# Fitting a helical minibinder to a PRC-barrel domain

A surface that mixes greasy and charged side chains poses a double problem: its partner must cover the nonpolar groups closely without stranding the charges beside them. The target here, a PRC-barrel domain-containing protein from Thermoplasmata, presented such a surface across its strands and an adjoining helix.

Target sequence: MICKFVLDSSGKKIGESVSVTEDVLIIKSGSLFLGVPLKHVVSGDKTLVVKGLFDFTKAYELGEKWRKESYREMYQHDQSAKKSK

Starting binder, 92 residues: SKLMLIRKAKRRLRALLRGNITFRKVVRVIAFVQRVMAAIGAPAFDWTELTEAFNKAEDDLEATSSPKRRKKILKRLVRKTLKLVKKEEAAQ

Modelled complex:
């Protein structure tokens, strides 16, 4: 589900899919990372569609949570790789 | 550091070009690259261009069963991704 164009219910492009957590799709939208619950996502042939009303405030919060967690994980992995023998 | 993460992303992409490349391996490395770019901000990283290149590779893979052609398609995608990463690195 990465690298797909993501549309809202009206067919307007929201952005590109980046990652899927257990229950959230992460979307790069302009300069932002937005998170949408997977239960609201429908897979098309070449796209993903977010159904229903788009709650931007919640989507922003979910995206930022993922971004902060990603930074922490990448930093920890970088430290581990540095100490690898 | 941002440069250490970028170097790790480049290393994993280059490793795909040397080894037995498969679509599954390419997807895993691209997902890692995307997480690195998200973590560092990466203002010069073109997400749309990556997405377009990935989708074209998927279409091309669906159109052929030739192992030789599939390998070329996958390597082209990896080289494109590496180019995008290098553009971000140059902007650091």
């Amino acid at each position: 589900m990465i690298c797909k164009f993501v549309l809202d219910s009206s067919g307007k492009k929201i952005g590109e899919s980046v990652s899927v957590t257990e229950d959230v799709l992460i979307i790069k939208s302009g300069s932002l990372f937005l998170g949408v619950p997977l239960k609201h996502v429908v897979s098309g042939d070449k796209t993903l569609v977010v159904k229903g009303l788009f709650d931007f405030t919640k989507a922003y919060e979910l995206g930022e949570k993922w971004r902060k967690e990603s930074y922490r994980e990448m930093y920890q992995h970088d430290q581990s790789a540095k100490k690898s023998k | 550091s941002k440069l250490m993460l970028i170097r790790k992303a480049k290393r994993r992409l280059r490793a795909l070009l040397r080894g037995n490349i498969t679509f599954r391996k390419v997807v895993r490395v691209i997902a890692f690259v995307q997480r690195v770019m998200a973590a560092i901000g990466a203002p010069a990283f073109d997400w749309t261009e990556l997405t377009e290149a990935f989708n074209k590779a998927e279409d091309d893979l669906e159109a052929t069963s030739s192992p030789k052609r599939r390998k070329k398609i996958l390597k082209r995608l990896v080289r494109k991704t590496l180019k995008l990463v290098k553009k971000e690195e140059a902007a650091q």

All structures were computed, and every verdict on binding came from a prediction about the interface, not from a measurement.

At the outset, the binder's second helix lay against the target's helix and reached its strands, while the third ran along the strands. The first helix met target M74 and D78. Each mutant was made from the working design, the best so far, and compared with it.

## V27F + E52N

According to the prediction, V27F + E52N made the binder worse at holding the target. In the second helix, F27 rested on target I2, which valine had only grazed. In the third, N52 kept the glutamate's contact with target F5. These contacts did not explain the decline, and both mutations were dropped.

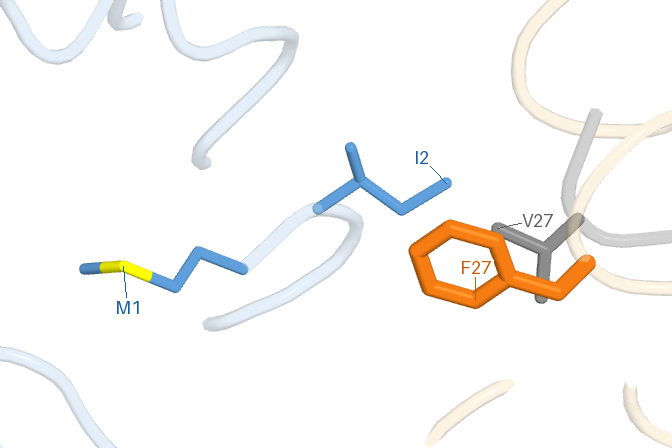
V27F beside target M1 and I2, with the old side chain gray, the new one orange and target residues blue. Only one of the repeated predictions is pictured each time, with dashes for its possible hydrogen bonds; the text follows the consensus of the predictions, so the two can differ.

## K8Q

With K8Q present, the binder's predicted hold stayed about the same. This first-helix lysine had brushed target D78, and glutamine brushed target H77 instead. The charge apparently contributed little at the fringe of the interface, and K8Q was not kept.

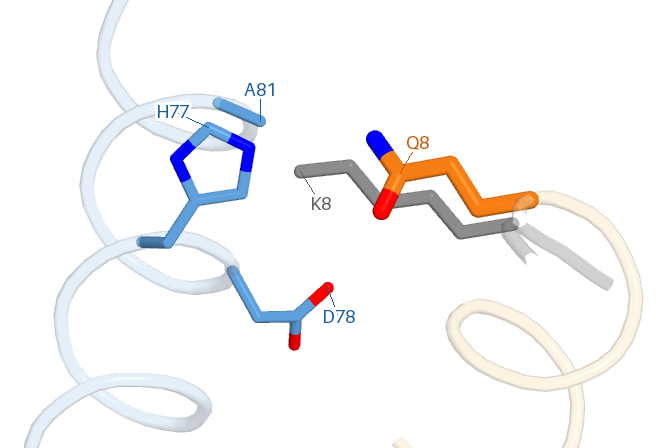
K8Q with target H77, D78 and A81.

## W47F

The binder bearing W47F was predicted to engage the target more tightly than the working design did. The smaller third-helix ring retained tryptophan's partners, target V18, K28 and F33. Binder Q34 gained a hydrogen bond to the backbone of target V18, although binder L5 and L50 lost contacts. Phenylalanine may have let the neighboring helix settle more favorably. W47F was carried forward.

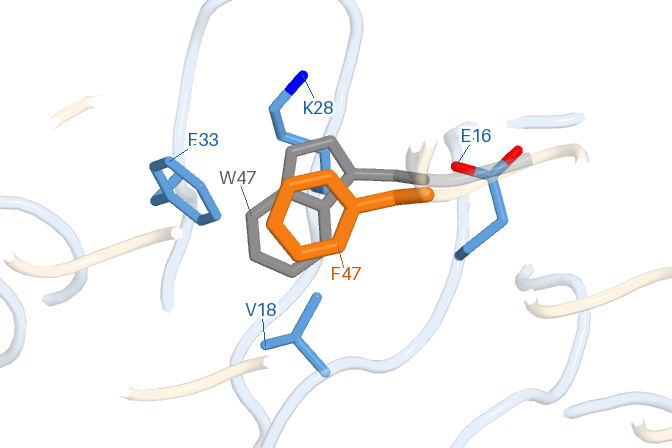
W47F among target E16, V18, K28 and F33.

## V27F + L50Y

What V27F + L50Y did to predicted binding was essentially nothing. F27 met target I2, as valine by now did, and Y50 in the third helix made fuller contact with target C3 than leucine had. New contacts with target R67 and Y71 also appeared elsewhere, yet brought no net benefit. Neither mutation was retained.

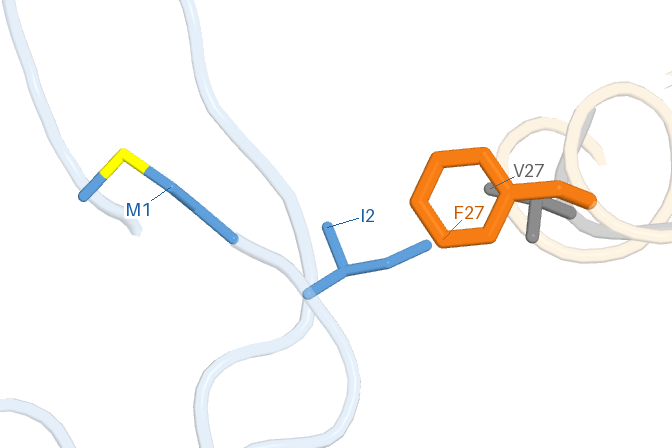
V27F near target M1 and I2.

## D59T

Applied to the working design, D59T was binding-neutral in the prediction. The third-helix aspartate had formed a salt bridge with target K46, which threonine scarcely reached. That ion pair seemed dispensable, perhaps because water competed well for both charges. The working design stayed as it was.

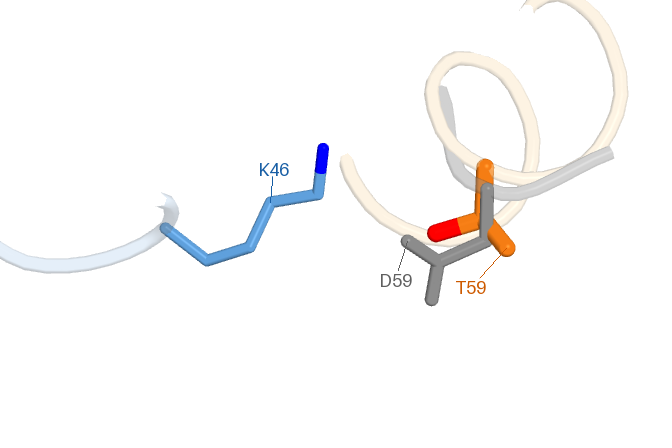
D59T beside target K46.

## K8D + Q34Y

Swapped into the working design, K8D + Q34Y boosted predicted binding. D8 had no lasting target contact. In the second helix, Y34 gave up glutamine's backbone hydrogen bond but spread across target I2, C3 and V18, while binder A39 gained contact with target M74. Aromatic cover for that nonpolar patch was a plausible cause, although neither mutation was tested alone. Both were carried forward.

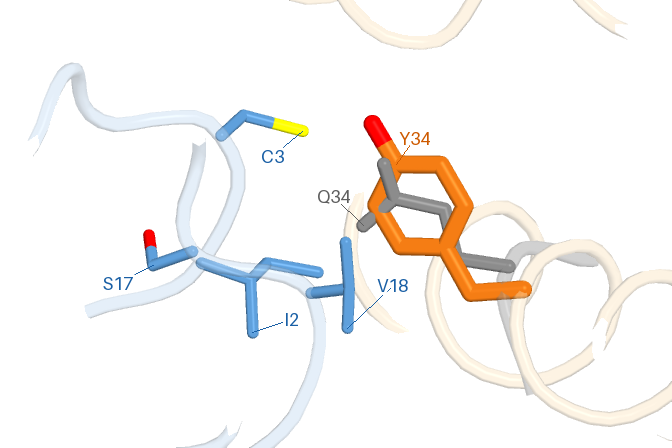
Q34Y with target I2, C3, S17 and V18.

## L5Q

By the prediction, L5Q left the binder no better or worse at holding the target. Glutamine lay against target M74 just as the first-helix leucine had, suggesting that this contact did not require a purely hydrocarbon side chain. Leucine was retained.

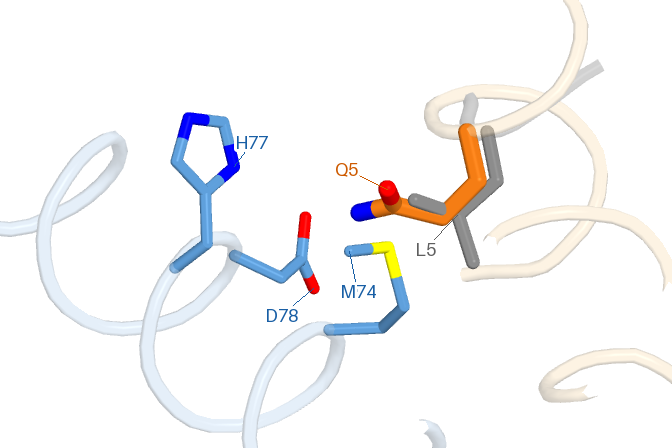
L5Q with target M74, H77 and D78.

## L5P + V27A

With L5P + V27A in place, the predicted hold loosened greatly. P5 still met target M74, but A27 all but lost target I2, and binder Y34 parted from it too. Proline lacks a backbone amide hydrogen and may have disturbed the first helix; reduced cover for target I2 may also have mattered. The pair was discarded.

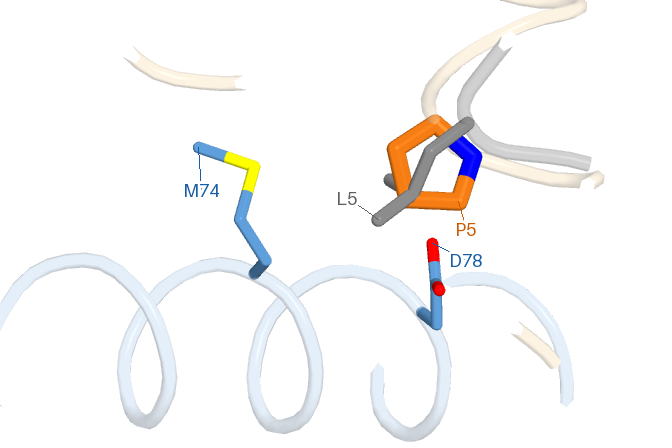
L5P near target M74 and D78.

## R35W + E62Q

The binder bearing R35W + E62Q was expected to engage the target far less tightly than the working design. In the second helix, W35 lay against target W66, S70, E73 and M74 and kept a hydrogen bond to S70, but could not replace arginine's salt bridge with target E73. Q62, in the third helix, lost a faint contact with target K46. Binder F32 and Y34 also lost contacts, so both lost charge pairing and displaced neighbors were possible causes. Neither mutation was kept.

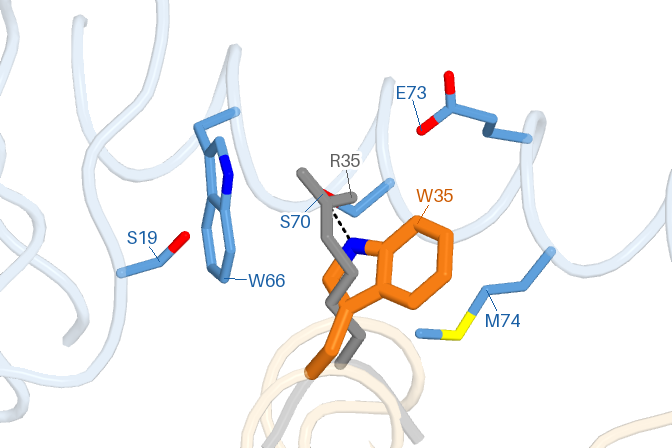
R35W with target S19, W66, S70, E73 and M74.

## E58Y

The effect of E58Y on predicted binding was a steep reduction. The third-helix glutamate had paired with target K4, whereas tyrosine merely skimmed target D45, and binder T48 lost its contact with target F5. Unlike the bridge from binder D59, this one appeared important, though the ring's bulk may have added to the cost. E58 stayed.

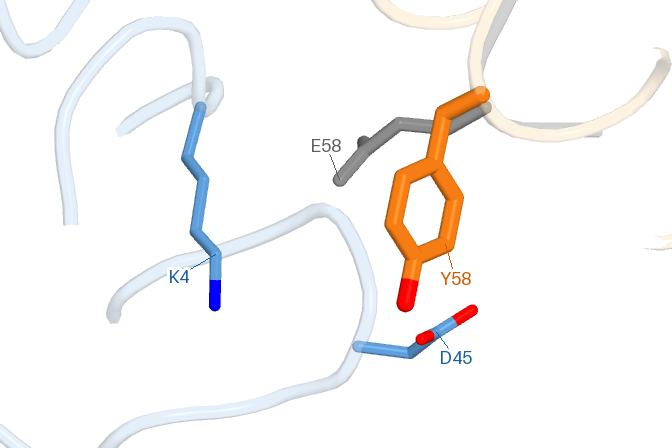
E58Y with target K4 and D45.

## R35A

Applied to the working design, R35A disfavored binding in the model. Alanine surrendered both the hydrogen bond to target S70 and the salt bridge with target E73, leaving only a slight touch on target M74. This single mutation showed that arginine contributed, most likely through its long, charged reach. R35 was retained.

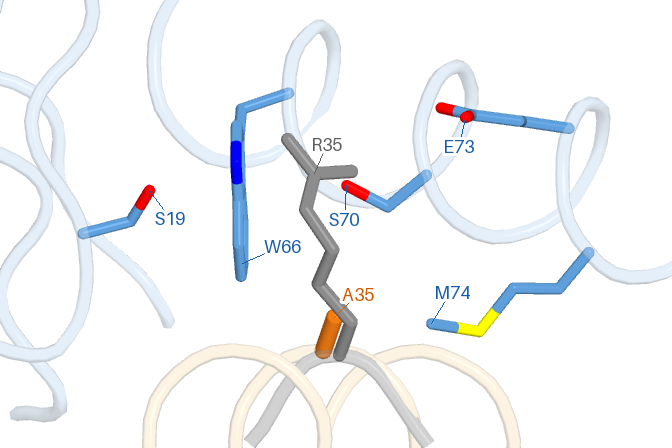
R35A with target S19, W66, S70, E73 and M74.

## A39V + D59T

Introduced together, A39V + D59T strengthened predicted binding. The second-helix alanine had met target Y71 and M74; valine's extra methyl groups extended the contact to target S70 and Y75. T59 again gave up the bridge to target K46. Since D59T alone had been neutral in an earlier background, better filling by V39 was the likelier source of the gain. Both were carried forward.

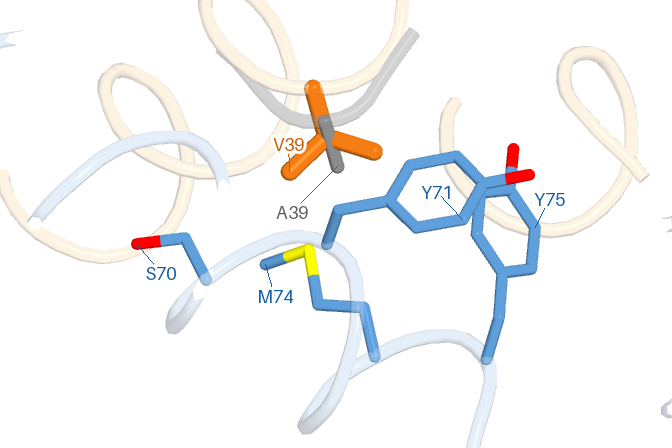
A39V against target S70, Y71, M74 and Y75.

## A31V + T51S

According to the prediction, A31V + T51S made the binder much worse at holding the target. V31, in the second helix, made closer contact with target I2, while binder Y34 lost it. The third-helix threonine had nestled among target C3, K4, F5 and E16, but serine kept only C3, and binder T48 and E52 both lost target F5. The missing methyl group may have unseated this stretch, although crowding by V31 could not be excluded. Both were dropped.

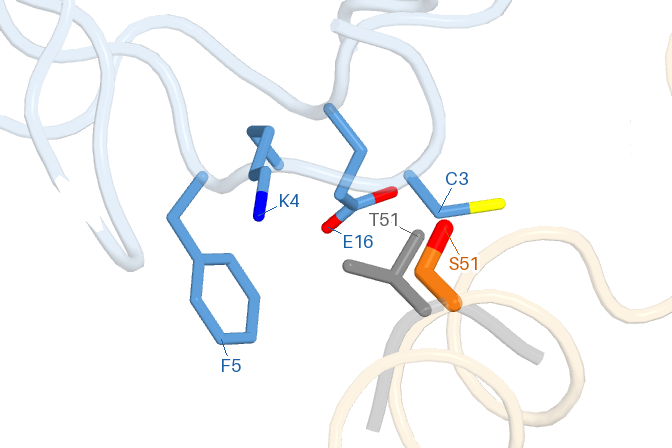
T51S with target C3, K4, F5 and E16.

## S1E

With S1E present, the computed hold loosened. At the binder's nonhelical N terminus, serine and glutamate alike only grazed target Y75, so the contacts offered no explanation. Serine stayed.

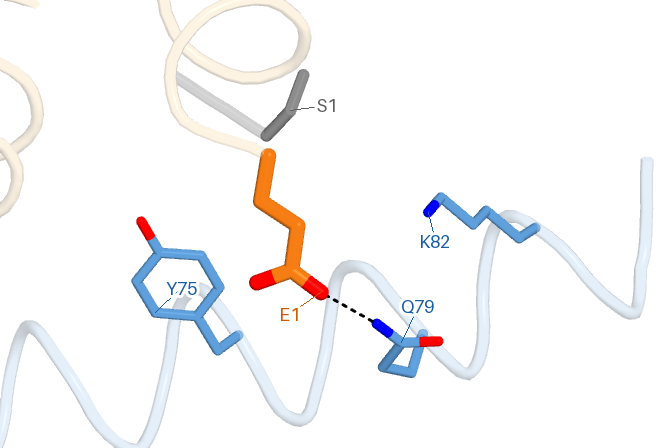
S1E near target Y75, Q79 and K82.

## L5F + T51Y

The binder bearing L5F + T51Y was predicted to engage the target much less tightly than the working design. F5 in the binder added target Y71 to leucine's partners, and Y51 kept all of threonine's. Elsewhere, however, binder Y34 lost target I2, V39 lost target Y75, and F47 lost target V18. One or both rings may have shifted the binder off its established seat. The pair was discarded.

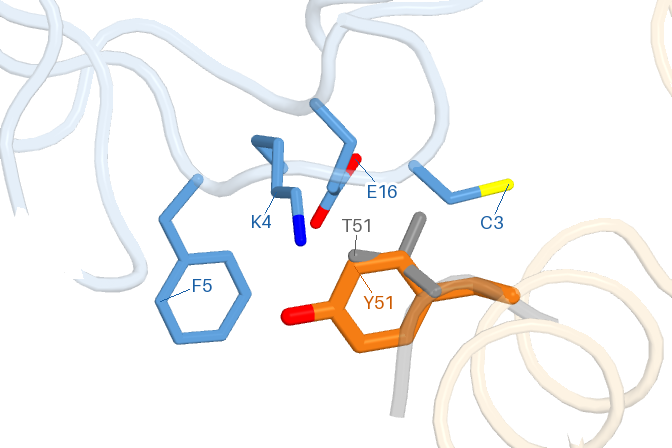
T51Y with target C3, K4, F5 and E16.

## A38F + F54I

What A38F + F54I did to modelled binding was reduce it sharply. The second-helix alanine had sat against target F33 and W66, and phenylalanine reached additionally to target V18, I26 and R67. I54 kept the third helix's contact with target C3. Binder V27 and Y34 both lost target I2, consistent with F38 acting as a wedge, though the loss of the ring at binder position 54 might also have counted. Neither was kept.

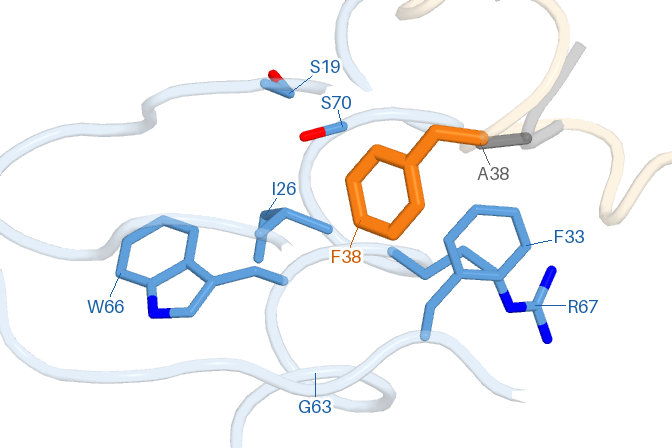
A38F amid target residues including I26, F33, W66 and R67.

## R35E + V39A

Applied to the working design, R35E + V39A strongly disfavored predicted binding. E35 still met target M74 but replaced the salt bridge to target E73 with a like charge. A39 retained only target Y71. Earlier mutants had pointed to the value of both R35 and V39, so each loss probably contributed, and both residues stayed.

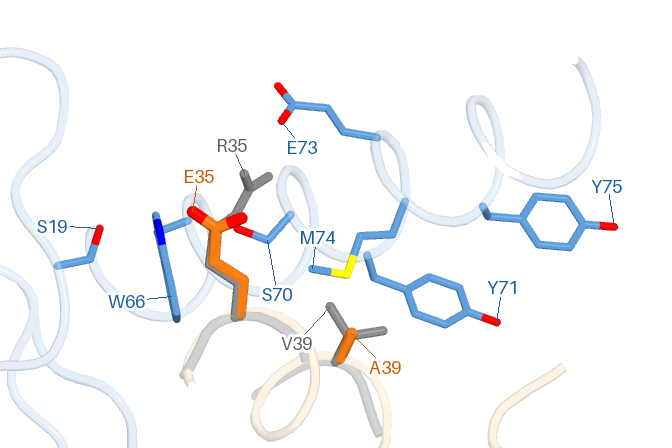
R35E + V39A with target residues including S70, Y71, E73, M74 and Y75.

## E52R

Swapped into the working design, E52R did not appreciably alter predicted binding. Arginine only brushed target F5, against which glutamate had rested. Tolerance of a charge reversal suggested that this position mattered little electrostatically, and left the decline with V27F + E52N unexplained. E52R was not adopted.

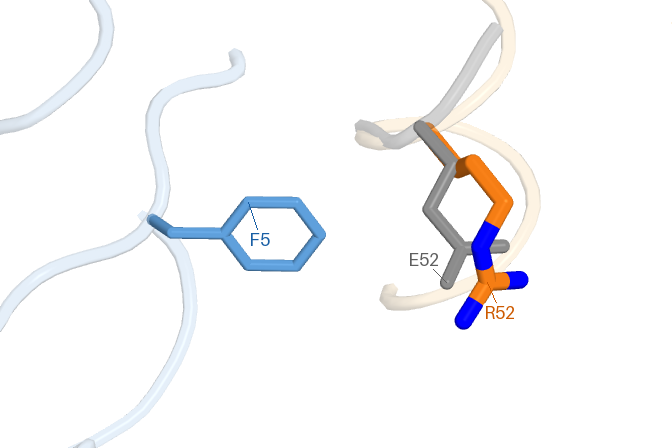
E52R beside target F5.

## The final design

The best design overall carried K8D + Q34Y + A39V + W47F + D59T. It was predicted to bind far better than the starting binder, with a confidently modelled interface.

Final sequence: SKLMLIRDAKRRLRALLRGNITFRKVVRVIAFVYRVMAVIGAPAFDFTELTEAFNKAETDLEATSSPKRRKKILKRLVRKTLKLVKKEEAAQ

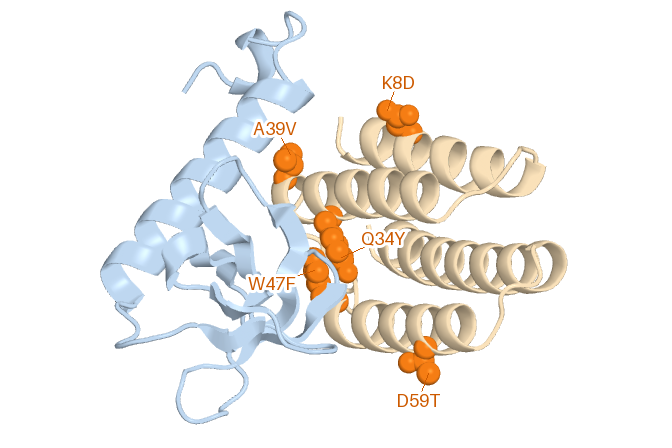
The final complex, with the target pale blue, the binder pale orange and side chains that differ from the start as orange spheres.

## What this target wanted from a binder

The predictions favored nonpolar side chains of fitting size on the second and third helices. At binder position 47, phenylalanine outperformed tryptophan against target V18, K28 and F33. The best design also had an aromatic Y34 over target I2, C3 and V18, and a compact, branched V39 against target Y71, M74 and Y75. Small A38 faced target F33 and W66, and T51 fitted the strand around target C3 to F5. Support for these last four came from paired mutations and was therefore less direct.

Among the charges, the predictions favored a long cation at binder position 35 for target E73 and an acid at 58 for target K4. Binder positions 5, 8, 52 and 59 each tolerated a polar substitution.

The changes to avoid were removing R35 or E58, placing an acid at binder position 1 and, on the evidence of paired mutations, putting proline at 5, a ring at 38, or either serine or tyrosine at 51. Added contact was a poor guide by itself: several mutants touched more of the target at the mutated site, lost contacts elsewhere, and were predicted to bind much more weakly.